# Mutating a minibinder against a Bacillales metallo-beta-lactamase domain protein

The target was a metallo-beta-lactamase domain-containing protein from Bacillales, possibly a single domain of it.

Target sequence: MRDGTENTFCAEMIKKEFGEQRNLTLIPPDITFKKQLELDLGEISCTIEHVGGDHARDSSVIFVREEKVLFLGDCLYPNLYNQYTVNATLLLLDQLQKYDADTYVLSHEEPLSKSEFHVYVNLLRSLCHLTWKTNGNRDRITTRLANQMGGELGPIEQMAIDCFVNGIQSSG

Starting minibinder sequence: GYDATIVLVRNEASPDRVFVIILLRYKGKDGKRRRLLVVQNALYEDVKNFSPEDLIKFVLKKNGYDYEDFN

Folding the sequences together gives this model.
């Protein structure tokens, strides 16, 4: 059985002639994908993957192999109810970590290096474990995460804890 | 001046939205040839009637670039 790549295909883009002042390429036909799409733009290859997570049902990432760049968009953000769920987060992180990227591009923030991305991924994985283990008990999650990090938690950690607590309560 | 390749891609899960993928090739201020890849998710209704140039302006602005740096 194939790995859910039913609509995967490569599409070559029509290269436009070089003009003097305005060198615009014809917009190609609409392309639709379900799980994954491979685009060959000549010098650059893009893998577009529909990912999970809690932010949006249509979250997708784009990997540019030649540049080792993963465009994350908003996929790591919570949903509009400020929720993260354990299962969706773990699935998303597994999808993202299979890409061999050096740079991770966010929609509204500075790009992350590989090491910065791994630090954030490790935070989210720890919170998944703690949320599951404590059944979403905010005080126990907070105390244990602070111990793991060796100090007081900052706004990012507190927001993430809130989102996981919100998520487990709604899934119950 | 620049050359651009534009691809519109739609996920079946959200047929009202598109990813606008632009590969821009241009000459930098240092005289070297450079390329820029930008990706923007947008409502199709918002972008469907843009000319290629207006679509490029839209996407560049959304990604913090100044169109005139490439023109």
């Amino acid at each position: 059985m194939r790995d859910g790549t039913e609509n995967t295909f490569c599409a070559e883009m029509i290269k436009k002639e070089f003009g003097e002042q305005r060198n615009l390429t014809l917009i190609p036909p609409d392309i639709t994908f379900k799980k994954q799409l491979e685009l060959d733009l000549g010098e650059i290859s893009c893998t577009i993957e529909h990912v999970g997570g809690d932010h949006a049902r249509d979250s997708s990432v784009i990997f540019v192999r030649e540049e080792k760049v993963l465009f994350l968009g908003d996929c790591l953000y919570p949903n509009l109810y400020n929720q993260y769920t354990v299962n969706a987060t773990l699935l998303l992180l597994d999808q993202l970590q299979k890409y061999d990227a050096d740079t991770y591009v966010l929609s509204h923030e500075e790009p992350l290096s590989k090491s910065e991305f791994h630090v954030y991924v490790n935070l989210l994985r720890s919170l998944c474990h703690l949320t599951w283990k404590t059944n979403g008990n905010r005080d126990r999650i907070t105390t244990r995460l602070a111990n793991q990090m060796g100090g007081e938690l900052g706004p990012i950690e507190q927001m993430a804890i809130d989102c996981f607590v919100n998520g487990i309560q709604s899934s119950g | 001046g620049y050359d651009a390749t534009i691809v519109l891609v739609r996920n079946e899960a959200s047929p009202d939205r598109v990813f606008v993928i632009i590969l821009l090739r241009y000459k930098g201020k240092d005289g070297k040839r450079r390329r820029l890849l930008v990706v923007q998710n947008a409502l199709y209704e918002d972008v469907k009637n843009f000319s290629p140039e207006d679509l490029i302006k839209f996407v560049l602005k959304k990604n913090g670039y100044d169109y005139e740096d490439f023109n």

All structures and binding changes described here came from computational predictions of the interface and were not measured.

## Y2Q + L23K

The mutant Y2Q + L23K roughly retained the predicted affinity of the starting design. In a binder loop, Y2 had rested against target L24 and hydrogen bonded through its backbone to target N23, whereas Q2 found no lasting partner. On the binder's second strand, L23 had touched target L41 and I44. K23 still met target I44 and formed hydrogen bonds to the backbone of target L41 and G42.

Lysine can lay its hydrocarbon stem against a nonpolar surface while its amine reaches carbonyl oxygens, which may explain the tolerance. Neither mutation was kept.

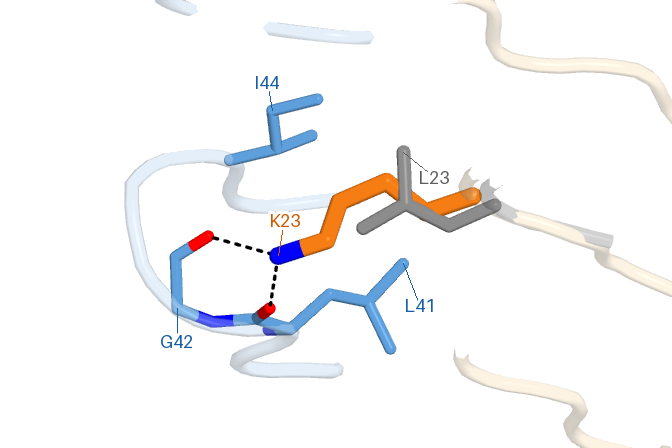
Binder L23K, with the old side chain in gray, the new one in orange, and target L41, G42 and I44 in blue. These views use one predicted model apiece and draw its polar contacts as dashes; the discussion ignores those that don't recur across predictions.

## V9M + R10K

With V9M + R10K on the binder, predicted affinity decreased relative to the starting design. On the first strand, binder V9 had nestled among target F33, L37 and I48. Binder R10 had formed a salt bridge with target D30 and paired its backbone with target I31 and F33.

The mutant could not be placed reliably on the target, so its contacts were unknown. Methionine is more flexible than valine, and lysine offers fewer hydrogen bonds than arginine. Either could have mattered, and both were dropped.

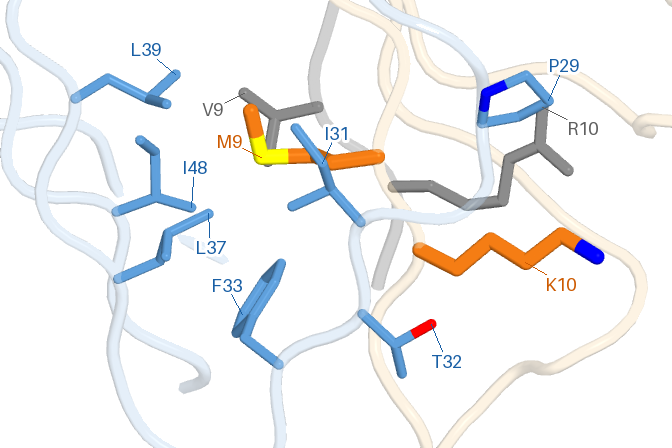
Binder V9M + R10K beside target I31, F33, L37 and I48.

## R25K + L37Q

On this prediction, R25K + L37Q made binding weaker than in the starting design. Binder R25, on the second strand, had paired with the charge of target E43, while binder L37, on the third, had covered target V64 and F71. No dependable arrangement emerged for the mutant. Lysine preserved the positive charge, so a polar glutamine facing a hydrophobic patch was the likelier cause, although the pair did not separate the effects. Neither was retained.

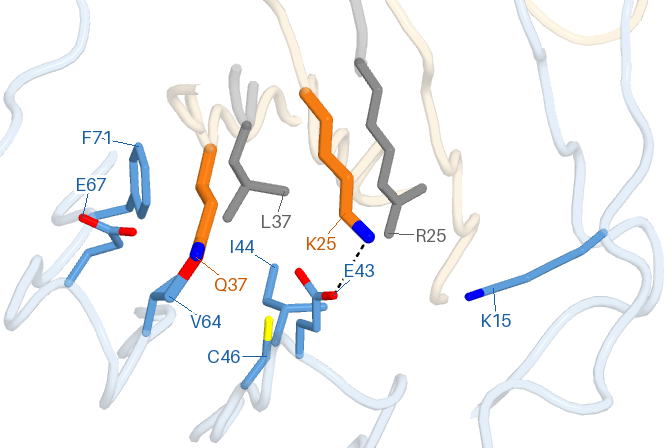
Binder R25K + L37Q with target E43, V64, F71 and nearby residues.

## V9F + Y44N

Predicted affinity for V9F + Y44N stayed near that of the starting design. Binder F9 preserved the valine's contacts with target F33, L37 and I48 and also reached target I31 and L39. In a loop, binder Y44 had only grazed target D30, and N44 made no persistent contact. Binder D3 gained a hydrogen bond to the backbone of target N23.

The hydrophobic patch apparently had room for an aromatic ring, but the added contacts brought no clear net benefit. The starting design remained in place.

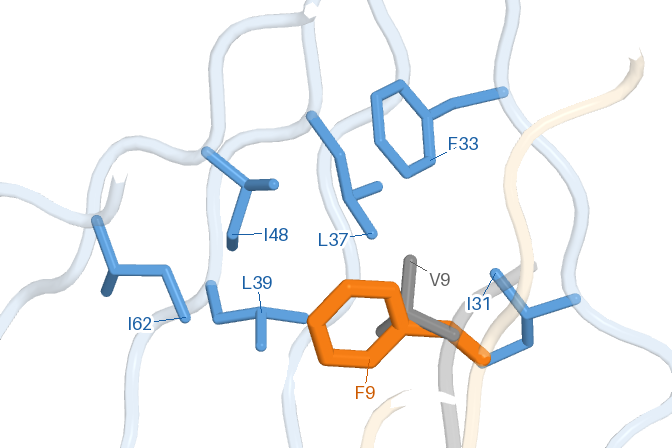
Binder V9F among target I31, F33, L37, L39 and I48.

## L8E + I21H + V39I

The binder carrying L8E + I21H + V39I had far lower predicted affinity than the starting design. Each strand received a mutation. Binder L8 had shared a backbone hydrogen bond with target I31, binder I21 had touched target I62, and binder V39 had touched target I62 and F71.

The mutant's binding position was uncertain. Placing a charged glutamate and a polar histidine near a largely nonpolar surface was plausibly costly, though the extra bulk of isoleucine could also have contributed. All were discarded.

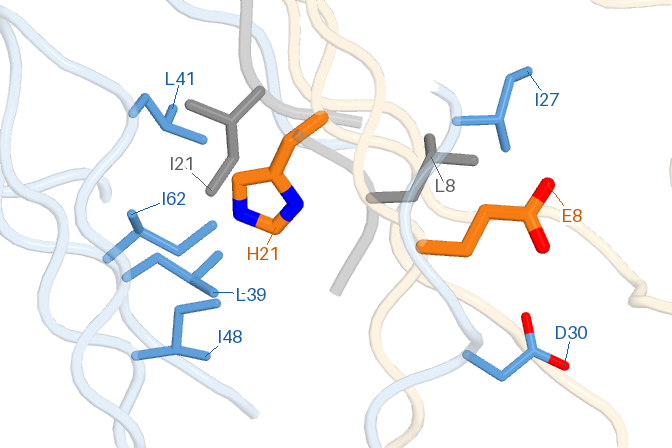
Binder L8E + I21H near target I27, D30, I48 and I62.

## D3H + V9S

D3H + V9S was expected to weaken binding relative to the starting design. On the first strand, binder D3 had made only glancing contact with target N23, whereas binder V9 had occupied the patch formed by target F33, L37 and I48. The mutant gave no trustworthy complex and was set aside. A small, polar serine would cover that patch poorly, making it the more probable culprit.

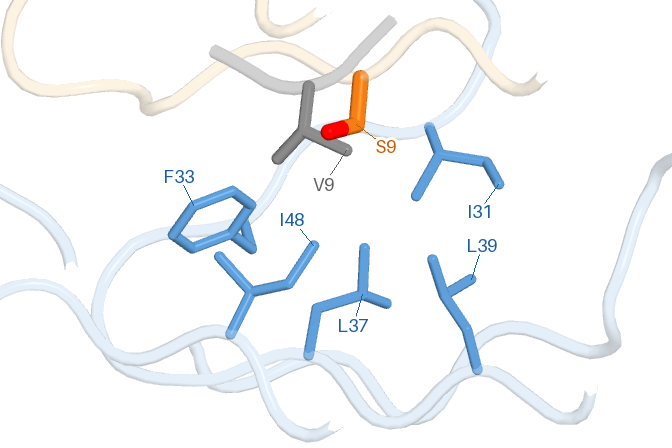
Binder V9S facing target F33, L37, I48 and their neighbors.

## A13L + F19Y

For A13L + F19Y, predicted affinity improved over the starting design. In the loop after the first strand, binder A13 had made a backbone hydrogen bond to target R57, while L13 instead leaned against target H50. On the second strand, binder Y19 preserved the phenylalanine's contact with target S60 and added a hydrogen bond to that residue's backbone. Binder I21 gained contact with target I48, and binder N11 lost contact with target H50.

The larger nonpolar surface of leucine, the hydroxyl of tyrosine, or both could have helped. This mutant became the best design so far.

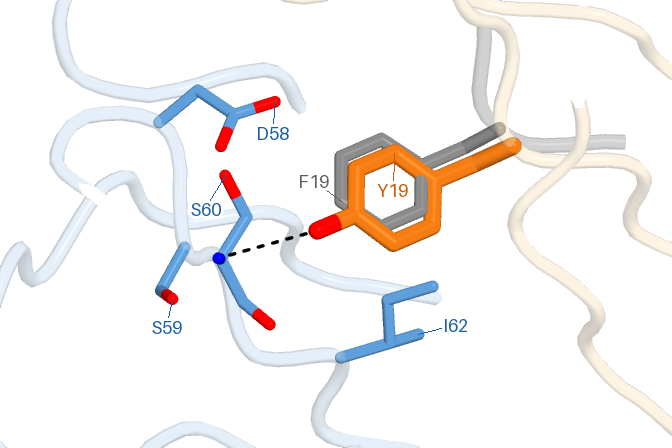
Binder F19Y alongside target D58, S59, S60 and I62.

## I6L + E12L

With I6L + E12L, computed affinity fell far below that of the best design so far. Binder I6 had joined the first strand to target T25 and I27 through backbone hydrogen bonds and had touched target L26. L6 merely lay against target T25. In the loop, binder L12 kept the glutamate's backbone bond to target F33 and contact with target K34, and added packing against target T32 and F33.

The lost strand pairing suggested trouble at position 6. Isoleucine branches at its beta carbon and favors an extended backbone more than leucine does. The pair was rejected.

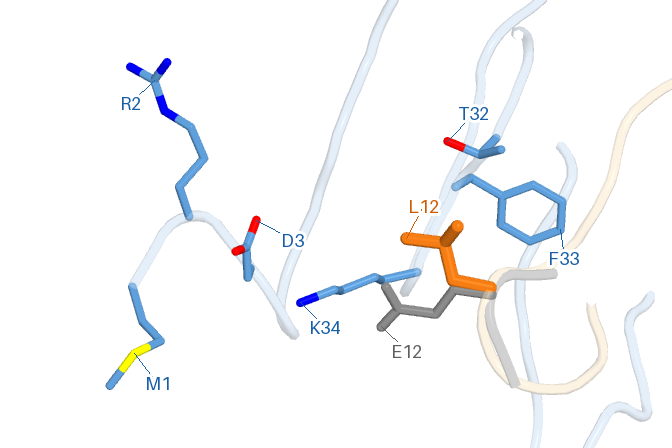
Binder E12L next to target T32, F33 and K34.

## E12T + P52Y

On this prediction, E12T + P52Y left binding little different from the best design so far. Binder T12 maintained the backbone bond to target F33 but gave up the contact with target K34. In the binder's helix, P52 had touched target L24, and Y52 extended to target L26 and I27 as well. The loss and gain may have canceled, or both may have been minor. Neither mutation was carried forward.

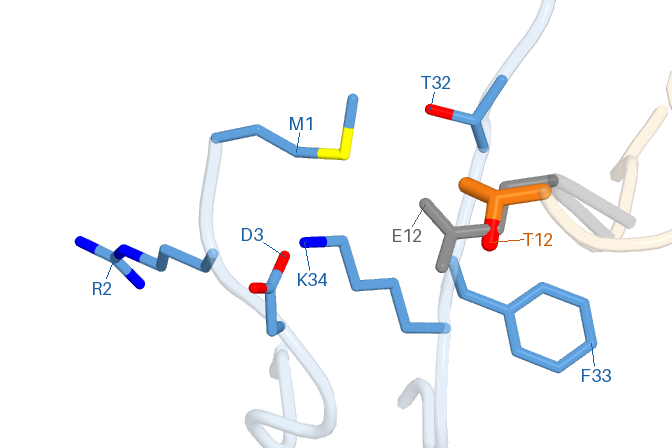
Binder E12T with target T32, F33 and K34.

## A4Y + N11F

Predicted affinity for A4Y + N11F diminished versus the best design so far. Binder A4 had paired its backbone with target N23 and T25. Y4 instead paired with target K16 and lay against target I14, K15 and K16. Farther along the first strand, binder N11 had touched target F33 and hydrogen bonded to the backbone of target K34, whereas F11 met target H50 and D58.

The binder shifted, bringing its T5 against target K15 and drawing its I21 away from target I48. The bulky rings may have been incompatible with the original strand alignment, and they were not kept.

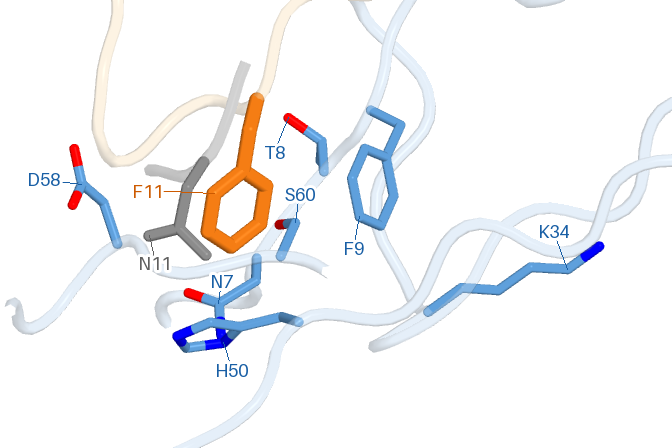
Binder N11F near target K34, H50, D58 and S60.

## E12D + Y19H

The mutant E12D + Y19H had lower modeled affinity than the best design so far. Binder D12 reproduced the glutamate's contacts with target F33 and K34. Binder H19 still touched target S60 but lacked the tyrosine's hydrogen bond. The binder also moved, and its N11 lost the bond to the backbone of target K34.

Histidine is smaller and more polar than tyrosine or phenylalanine and may have filled this site less well, although an effect of aspartate could not be excluded. Both mutations were dropped.

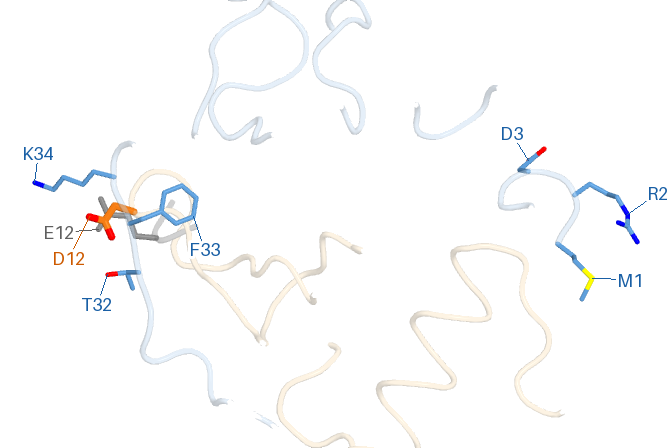
Binder E12D beside target T32, F33 and K34.

## L37V + V38A

L37V + V38A was predicted to make binding stronger than in the best design so far. On the third strand, binder L37 had contacted target V64 and F71, while V37 contacted target I44 and V64. Binder V38 had lacked a consistent partner, and A38 just brushed target F71. Target I62 exchanged its contact with binder I21 for one with binder Y19, and binder N11 lost its bond to the backbone of target K34.

Smaller side chains that remained nonpolar may have let the sheet settle more comfortably, but the contacts gave no clear explanation. Both mutations were carried forward.

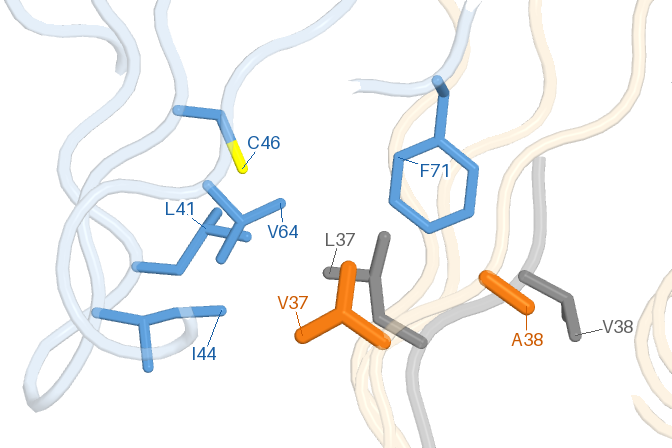
Binder L37V + V38A with target I44, V64 and F71.

## I21D + E53K

For I21D + E53K, predicted affinity dropped sharply from the best design so far. Binder I21 had rested on target I48, and binder E53, in the helix, had touched target F18. The mutant could not be positioned with any certainty. Burying aspartate among hydrophobic residues would strip water from its charge without supplying a partner, a likely penalty here. The charge reversal in the helix may have added to it, and neither mutation was retained.

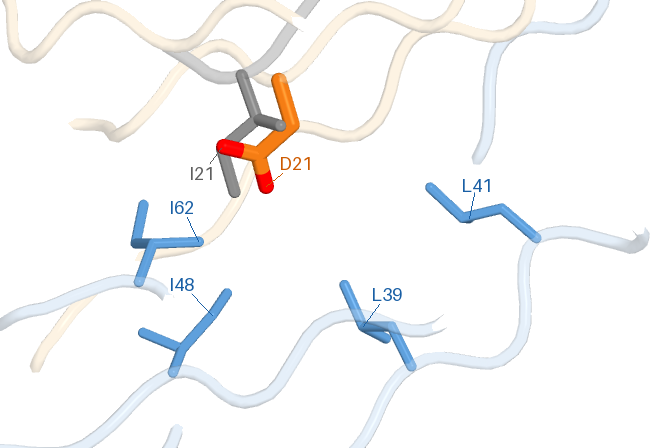
Binder I21D facing target L39, L41, I48 and I62.

## N11F + R35G

With N11F + R35G on the binder, expected affinity decreased greatly relative to the best design so far. Binder F11 kept the asparagine's contact with target F33 and added target K34, H50 and D58. On the third strand, binder R35 had formed salt bridges with target E43 and E67 and lain against target I44. G35 preserved none of this.

Elsewhere, binder L8 and R10 gained hydrogen bonds to the backbone of target I27 and P29, respectively, and binder V9 traded target I31 for F33. Binder R10 lost contact with target T32, as did binder L13 with target H50. Removing the salt bridges and putting flexible glycine in a strand offered a ready explanation, but N11F had now appeared in two weakened predictions and could have shared the blame. The mutant was discarded.

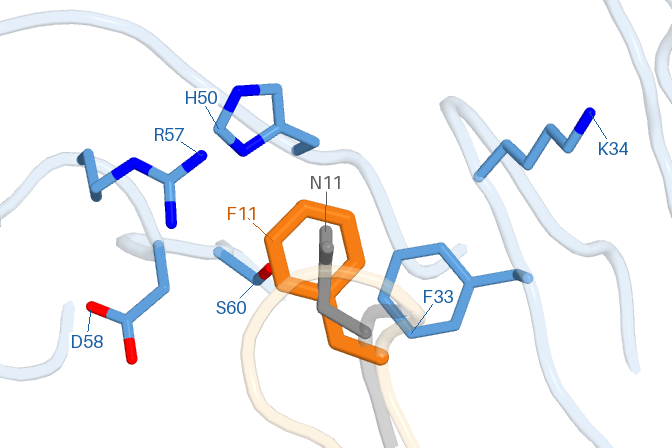
Binder N11F among target F33, K34, H50 and D58.

## T5V + Y19L + L43P

On this prediction, T5V + Y19L + L43P strengthened binding over the best design so far. On the first strand, binder T5 had touched target M13, and V5 met target I14 instead. Binder L19 gave up the tyrosine's contact and hydrogen bond with target S60, kept target I62 and reached target F33. Neither leucine nor proline at binder position 43, at the end of the third strand, engaged the target consistently.

Binder V7 also gained contact with target L39, while binder L8 and R10 gained hydrogen bonds to the backbone of target I27 and P29. Better nonpolar matching and fuller strand pairing plausibly outweighed the lost bond, though no single mutation could be credited. All three were kept.

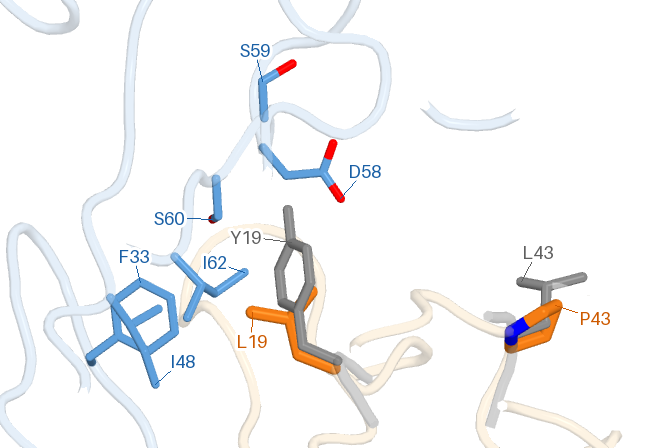
Binder Y19L + L43P with target F33, I48, S60 and I62.

## N11D + E12N

N11D + E12N approximately retained the predicted affinity of the best design so far. Binder N11 had touched target F33 and hydrogen bonded to target S60. D11 kept the former contact and instead touched and bonded to target H50, but its negative charge lay near target D58. Binder N12 preserved the contacts with target F33 and K34.

Binder V5 and L19 gained contacts with target M13 and I48, respectively, while binder V7, V9 and L23 lost those with target L39, I31 and L41. Gains may have been offset by these losses and by charge repulsion. The mutations were not adopted.

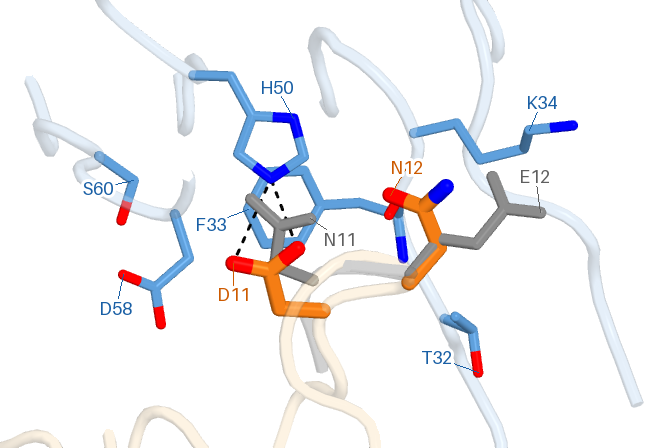
Binder N11D + E12N near target F33, K34, H50, D58 and S60.

## T5V + A13L + F19L + L37V + V38A + L43P

The best design overall combined these mutations, with position 19 passing through tyrosine on the way to leucine. Its predicted binding was far stronger than that of the starting design, and its interface was modeled with confidence.

Final minibinder sequence: GYDAVIVLVRNELSPDRVLVIILLRYKGKDGKRRRLVAVQNAPYEDVKNFSPEDLIKFVLKKNGYDYEDFN

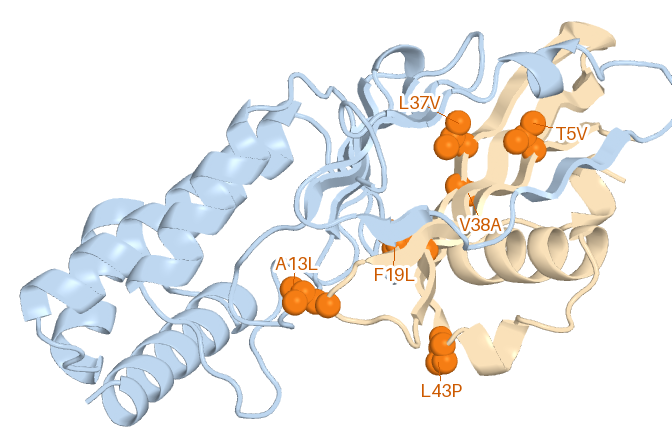
The whole final complex, with the target in pale blue, the binder in pale orange, and side chains that differ from the start as orange spheres.

The predictions favored a binder whose first strand and adjoining loop paired with the target backbone, through binder positions 4, 6, 8, 10 and 12, along target N23 to F33. Small alanine at binder position 4 and beta-branched isoleucine at 6 suited this pairing, while position 12 kept its backbone bond with every side chain tried.

They also favored moderately sized hydrophobic side chains across the binder's sheet. Binder V5, V7 and V9 met target I14, I27, I31, L37 and L39. Binder L19 and I21 covered target F33, I62 and I48, and binder V37 and V39 covered target V64 and F71. Around this core, the favored design placed its L13 against target H50 and R57, small polar side chains at positions 11 and 14 by target S60 and D58, and arginines at 25 and 35 toward the acidic patch of target E43 and E67.

Because mutations were tested in combination, the cautions remained inferences. The predictions argued against polar or charged residues at binder positions 9, 21 and 37, histidine at 19, bulky rings at 4 and 11, leucine at 6, and removal of the arginine at 35.